# Shaping a minibinder against a Bradyrhizobium DUF768 protein

A tryptophan stood out from a helix of the target, a DUF768 domain-containing protein from Bradyrhizobium, and offered its broad ring to an 82-residue minibinder. Structures and effects on binding were all computed by a structure prediction model, not measured.

Target sequence: MKLASDWERGLVIQFATWFIKQHDLKLEDQSTPALAAEFAAEMCEQVDCAINVEAPSREEVERWVREEISDLQMEEWDQLGRPL

Starting binder: PPPLSDEEKSMYIYIFVRHVFAILDEAGVSDAEVVIDAFRSFKASVREARPSSEEEILRLIRENIEAFAEKYGLEEALRRLQ

Co-folded model of the target and the binder:
Amino acid sequence: MKLASDWERGLVIQFATWFIKQHDLKLEDQSTPALAAEFAAEMCEQVDCAINVEAPSREEVERWVREEISDLQMEEWDQLGRPL
Amino acid sequence: PPPLSDEEKSMYIYIFVRHVFAILDEAGVSDAEVVIDAFRSFKASVREARPSSEEEILRLIRENIEAFAEKYGLEEALRRLQ
């Protein structure tokens, strides 16, 4: 059974990845996680998409975004055969 | 029947937003205010309809996605994703 926070993480990730794509940000750029996390946190506040009780903290948002970017880089690396 | 749990609400919100982003990506639209408007309209629709089953909420999602696409002229993008 998924917890409500798992779906909040999913929403945060959707906002962050959309932002990365719309601004053509590179996953390997050092600034990408912070910029995407800032946008995702702002969007969560704007759309009131916190899961019924509280918006996730800015720290949680950044942690989730950094974890996702790391996972995407690992998937890219594996599929493309590129060294980091 | 009991109301939707927080987990169920969160899941259906996630599904709705995923569809909105797919349509925007297909259409090449990058305006975040469109996302905010779509989400607020969906929440209002849910509050009015008071869905009590998965079938009802999925129907509301489909209806709101279609209304969203019509409002912003994204019907072709929606069709390409179907």

The binder's first helix lay along the target helix bearing that tryptophan, Trp7, together with Leu11, Gln14, Phe15, Trp18 and Lys21. Its second helix met target Phe39, Met43, Gln46, Val47 and the loop residue Asp48. Each variant was made from, and compared with, the best design so far, called the parent sequence. All replacements were in the binder.

## 1. Phe21Tyr + Asp25Asn

This variant came out behind the starting sequence in the prediction. In the binder's first helix, Phe21 had rested against target Gln14, Phe15 and Trp18, while Asp25 formed a salt bridge with target Lys21. The variant could not be placed reliably. A hydroxyl in a largely nonpolar patch or the loss of a charge could each have been costly.

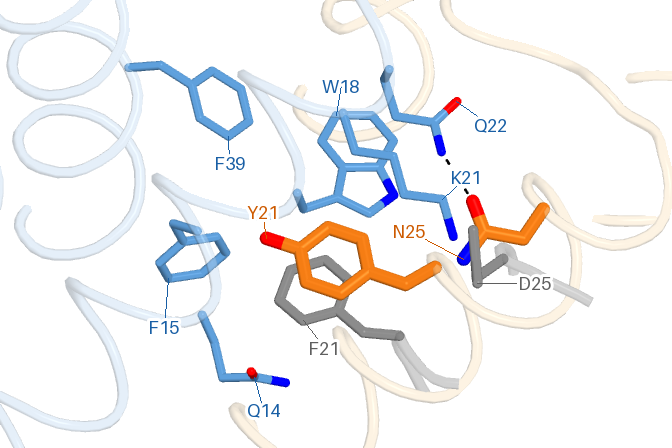
Phe21Tyr + Asp25Asn near target Gln14, Phe15, Trp18 and Lys21, with old side chains gray, new ones orange and target residues blue. Each close-up shows one of several predicted models, with close polar atoms joined by dashes; the text follows the consensus of the predictions, so the two can differ.

## 2. Pro1Ser

The prediction put Pro1Ser behind the parent sequence. The proline, in the loop at the binder's N-terminus, had no stable contact with the target, yet the serine variant's binding mode was uncertain. The contacts did not explain this result.

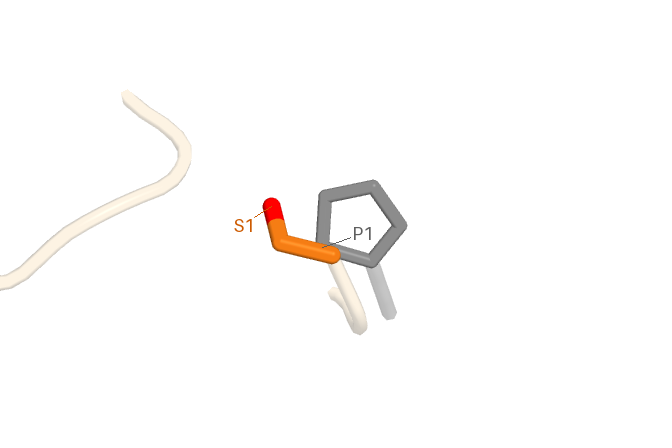
Pro1Ser laid onto the earlier design's pose, with no target residue close enough to be drawn.

## 3. Tyr14Thr + Asp25Asn

Tyr14Thr + Asp25Asn fell behind in the prediction. From the first helix, binder Tyr14 had spanned target Trp7, Gly10, Leu11 and Gln14, a surface that a short threonine could hardly cover. The asparagine also removed the charge facing target Lys21. No dependable arrangement emerged, and the two effects could not be separated.

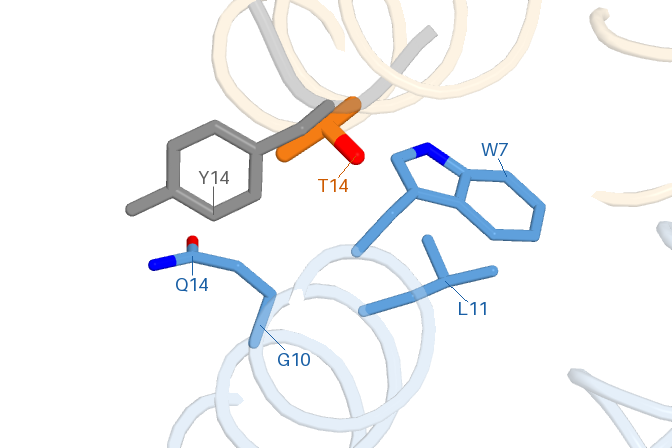
Tyr14Thr with target Trp7, Gly10, Leu11 and Gln14.

## 4. Val17Leu + Phe21Trp

The parent sequence stayed ahead of this variant in the prediction. Binder Val17 had touched target Leu11, one helical turn from where Phe21 met target Gln14, Phe15 and Trp18. Both replacements added bulk to the same face of the first helix. Crowding was a plausible cause, although the modelled complex was too uncertain to show it.

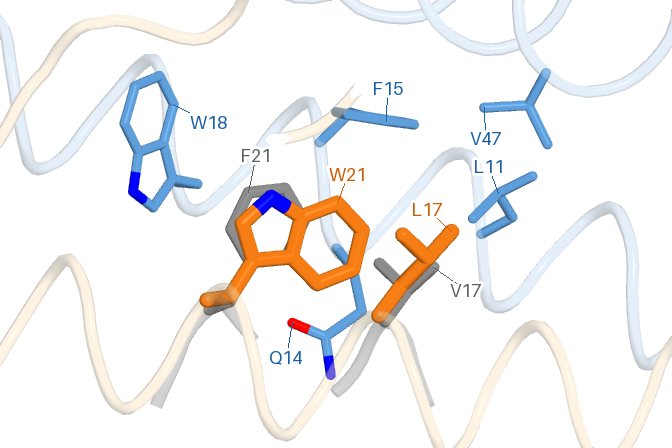
Val17Leu + Phe21Trp among target Leu11, Gln14, Phe15, Trp18 and Val47.

## 5. Asp6Ser + Phe21Asn

This pair came out far behind in the prediction. Binder Asp6, early in the first helix, had only grazed target Asn52 and Val53, whereas Phe21 had lain against the rings of target Phe15 and Trp18. The variant found no convincing position. A small polar amide facing those rings seemed the likelier problem, though it was not tested alone.

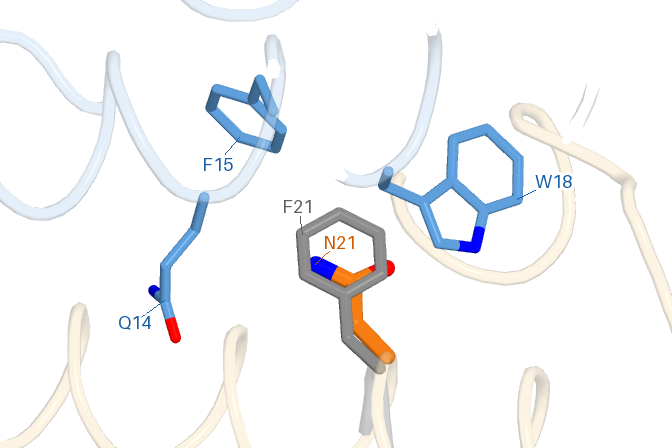
Phe21Asn laid onto the earlier design's pose, with target Gln14, Phe15 and Trp18.

## 6. Val17Gly

Val17Gly came out far ahead in the prediction and became the parent sequence. Where the valine had contacted target Leu11, the glycine merely brushed target Gln14. Binder Ile13 lost its own contact with Leu11, but gains appeared along the first helix. Binder Asp6 reached target Ile51, Tyr14 formed a hydrogen bond involving the backbone with target Gln14, and Asp25 hydrogen-bonded to target Gln22.

Glycine usually destabilizes a helix, but having no side chain lets it approach another helix closely. The valine had probably acted as a wedge, and removing it let the neighbouring residues settle against the target.

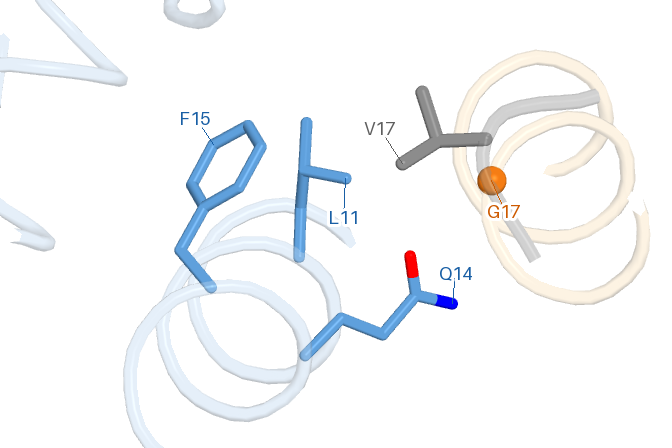
Val17Gly with target Leu11, Gln14 and Phe15.

## 7. Asp25Tyr + Ala32Leu

Against the new parent sequence, this variant finished far behind in the prediction. Binder Tyr25 still touched target Lys21 but lacked the aspartate's salt bridge and its hydrogen bond to target Gln22. In the second helix, Leu32 met target Phe39 and Met43, as the alanine had.

New contacts arose with the target's tail, at Arg82 and Leu84, but evidently did not compensate. Either the lost polar pairing or the extra bulk at position 32 could have been responsible.

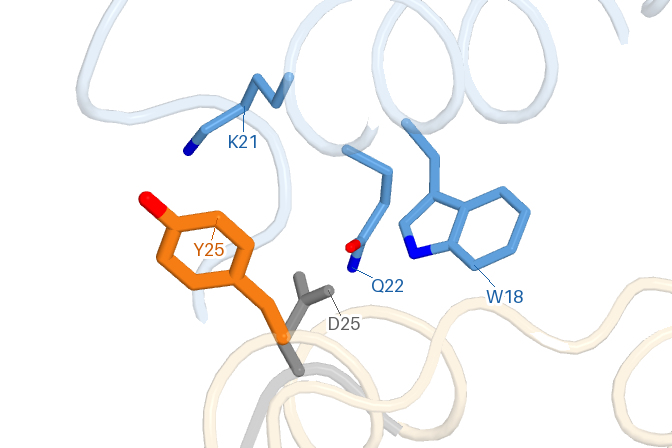
Asp25Tyr with target Trp18, Lys21 and Gln22.

## 8. Ile13Leu + Arg18Leu

The prediction placed this variant ahead, and both replacements were carried into the parent sequence alongside Gly17. In the first helix, Ile13 had been touching target Ile51, and Leu13 reached Leu11 as well. Leu18 kept the arginine's contact with target Gln14 and added a hydrogen bond to it involving the backbone. Binder Asp6 lost its contact with Ile51.

Leucine favors helices and branches farther from the backbone than isoleucine, which may have helped it bridge two nonpolar residues. Neither replacement could be credited on its own.

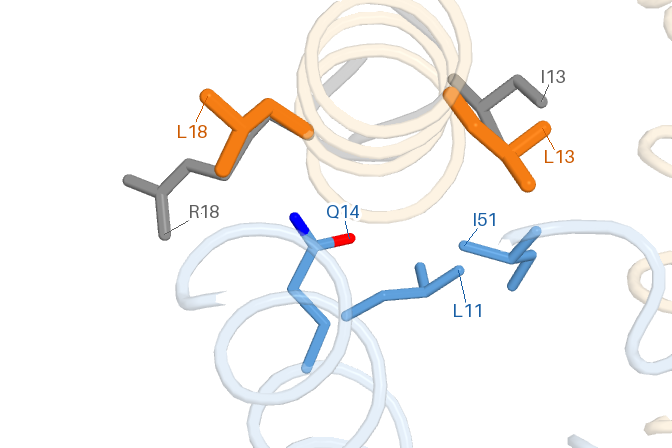
Ile13Leu + Arg18Leu with target Leu11, Gln14 and Ile51.

## 9. Met11Ile + Leu18Phe

This first-helix pair landed behind the parent sequence in the prediction. Binder Ile11 touched target Trp7, as the methionine had. Phe18, however, made only glancing contact with target Gln14, and the hydrogen bond was gone. The rigid ring may have fitted poorly there, although the less flexible isoleucine could also have contributed.

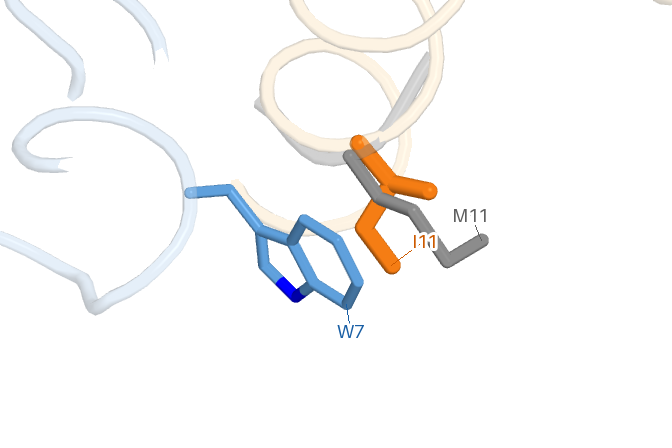
Met11Ile with target Trp7.

## 10. Phe39Val + Arg40Tyr

In the prediction, this variant dropped far behind. From the second helix, binder Phe39 had reached target Leu11, Phe15 and Val47, while Arg40 hydrogen-bonded to both the backbone and the side chain of target Gln46. The variant had no trustworthy placement. Valine would probably leave a nonpolar gap, and tyrosine lacks arginine's spread of hydrogen-bond donors, so either change could have mattered.

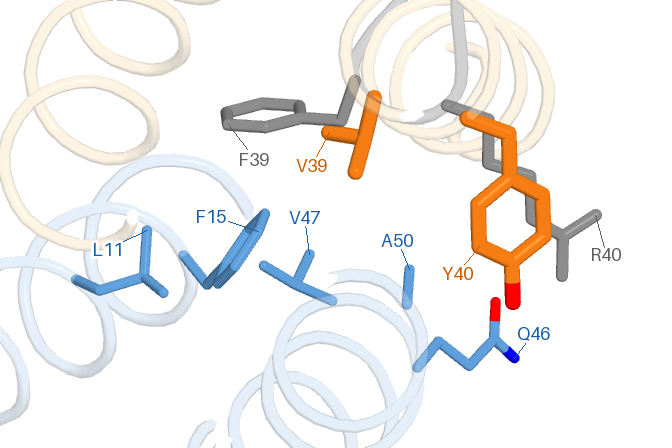
Phe39Val + Arg40Tyr with target Leu11, Phe15, Gln46, Val47 and Ala50.

## 11. Phe21Met

Phe21Met came out behind in the prediction. The methionine kept the contacts with target Phe15 and Trp18 but lost the one with Gln14, while binder Asp6 regained target Ile51. Because this replacement was made alone, it suggested that nonpolar character was not enough here. The flat phenyl ring seemed to fill the patch better than a flexible chain.

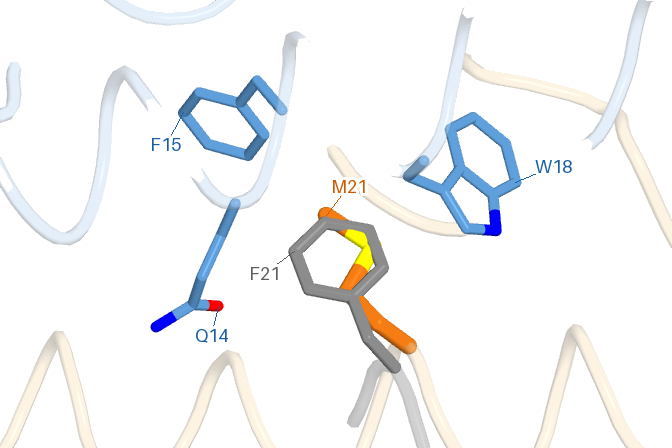
Phe21Met with target Gln14, Phe15 and Trp18.

## 12. Asp25Glu

Asp25Glu was about level with the parent sequence in the prediction and was not carried forward. The longer glutamate preserved the salt bridge to target Lys21, gave up the hydrogen bond to Gln22 and touched Trp18. Set beside the earlier variants containing asparagine or tyrosine, this suggested that negative charge mattered more than exact length.

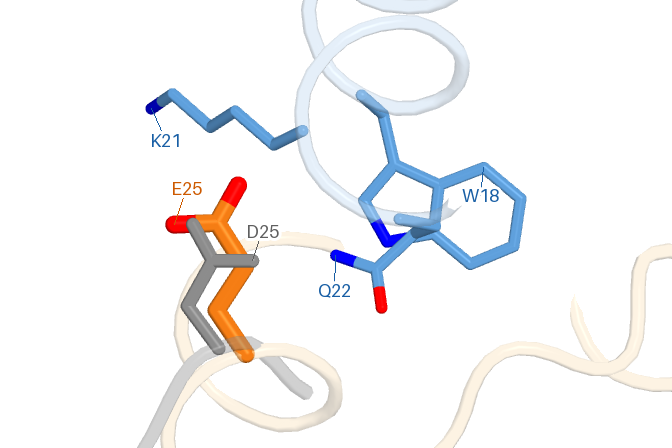
Asp25Glu with target Trp18, Lys21 and Gln22.

## 13. Phe21Ile + Arg40Glu

The prediction left this pair far behind. Like methionine, binder Ile21 touched target Phe15 and Trp18 but missed Gln14. Glu40 scarcely reached target Gln46 and lost the arginine's hydrogen bonds, as expected of a carboxylate, which cannot donate to a backbone carbonyl. Binder Phe39 also slipped away from target Leu11. Both helices thus lost contacts, and the cost could not be assigned to either replacement.

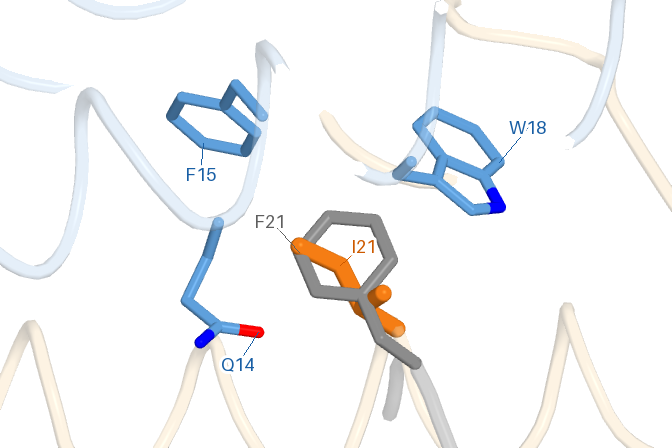
Phe21Ile with target Gln14, Phe15 and Trp18.

## 14. Tyr14Leu

Tyr14Leu trailed the parent sequence in the prediction. The leucine retained the tyrosine's contacts with target Trp7, Gly10 and Gln14, including the hydrogen bond, and even added Leu11. One turn along, however, binder Leu18 lost both its contact and its hydrogen bond with Gln14. The aromatic ring may have helped seat the helix so that its neighbour could engage.

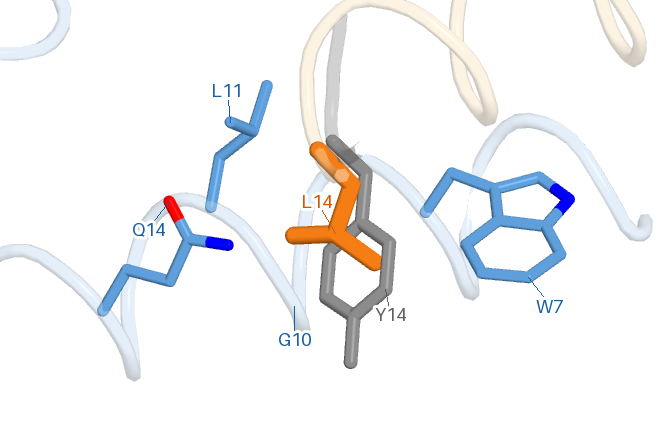
Tyr14Leu with target Trp7, Gly10, Leu11 and Gln14.

## 15. Leu24Phe

This replacement came out behind in the prediction. Late in the binder's first helix, both leucine and phenylalanine leaned against target Trp18, and binder Asp6 again picked up target Ile51. The larger ring found no additional partner, but the contacts offered no clear reason for the decline.

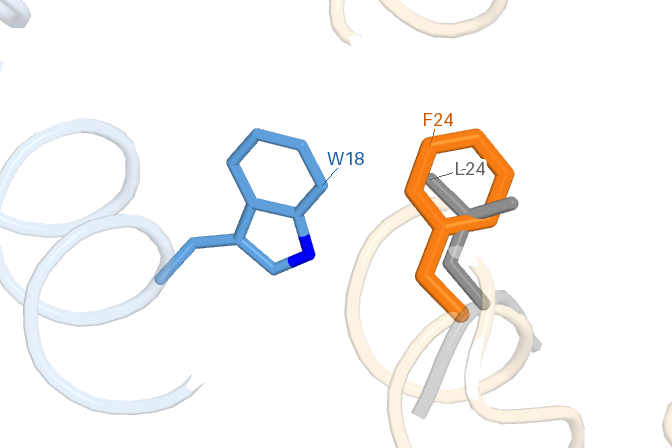
Leu24Phe with target Trp18.

## 16. Ser10Thr + Lys43Leu

The parent sequence remained far ahead of this variant in the prediction. In the first helix, Thr10 touched target Trp7 as the serine had. In the second, Lys43 had hydrogen-bonded to the backbone of target Val47 and Asp48 and formed a salt bridge with Asp48, whereas Leu43 offered only nonpolar contact with Val47.

Binder Leu18 also let go of target Gln14, and Asp25 lost its hydrogen bond to target Gln22. Removing the lysine's charged amine was the likelier cause, though the threonine may have shifted the first helix.

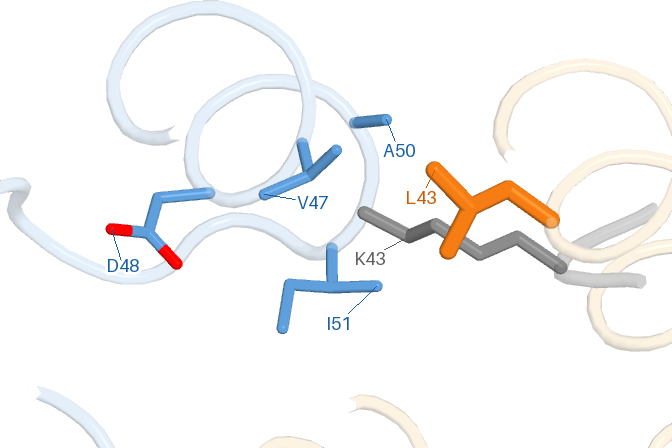
Lys43Leu with target Val47, Asp48, Ala50 and Ile51.

## What the predictions favored

The best design was variant 8, which carried Ile13Leu + Val17Gly + Arg18Leu. It came out far ahead of the starting sequence in the prediction, with a confidently modelled interface.

Final binder: PPPLSDEEKSMYLYIFGLHVFAILDEAGVSDAEVVIDAFRSFKASVREARPSSEEEILRLIRENIEAFAEKYGLEEALRRLQ

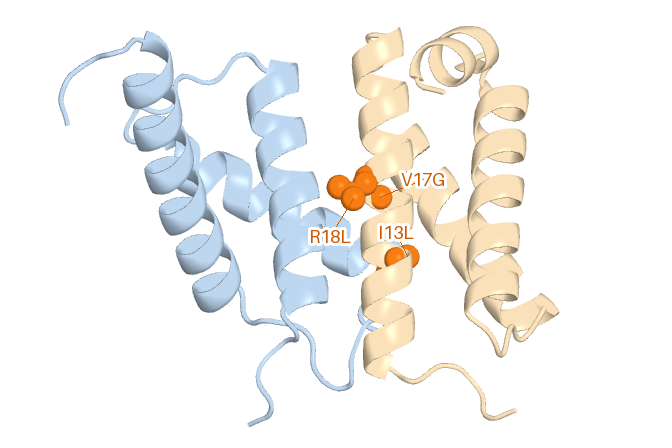
The whole final complex, with the target pale blue, the binder pale orange and the side chains that differ from the start as orange spheres.

Along the binder's first helix, the predictions favored glycine at position 17, apparently to leave room, between aromatic residues: Tyr14 over target Trp7, Gly10 and Gln14, and Phe21 against target Gln14, Phe15 and Trp18. Leucines at 13 and 18, favored as a pair, served target Leu11, Ile51 and Gln14. Leucine also suited position 24 beside target Trp18, and either acid suited position 25 opposite target Lys21.

On the second helix, the favored design kept Phe39 against target Leu11, Phe15 and Val47, with Arg40 and Lys43 donating hydrogen bonds to the target's stretch from Gln46 to Asp48. These positions were changed only in paired replacements, so their individual importance was less certain.

The predictions argued against bulk at position 17, larger rings at 24 and probably 18, and losing the aromatic rings at 14 and 21. They also disfavored every variant that removed the charge at 25 or the positive charge at 40 or 43.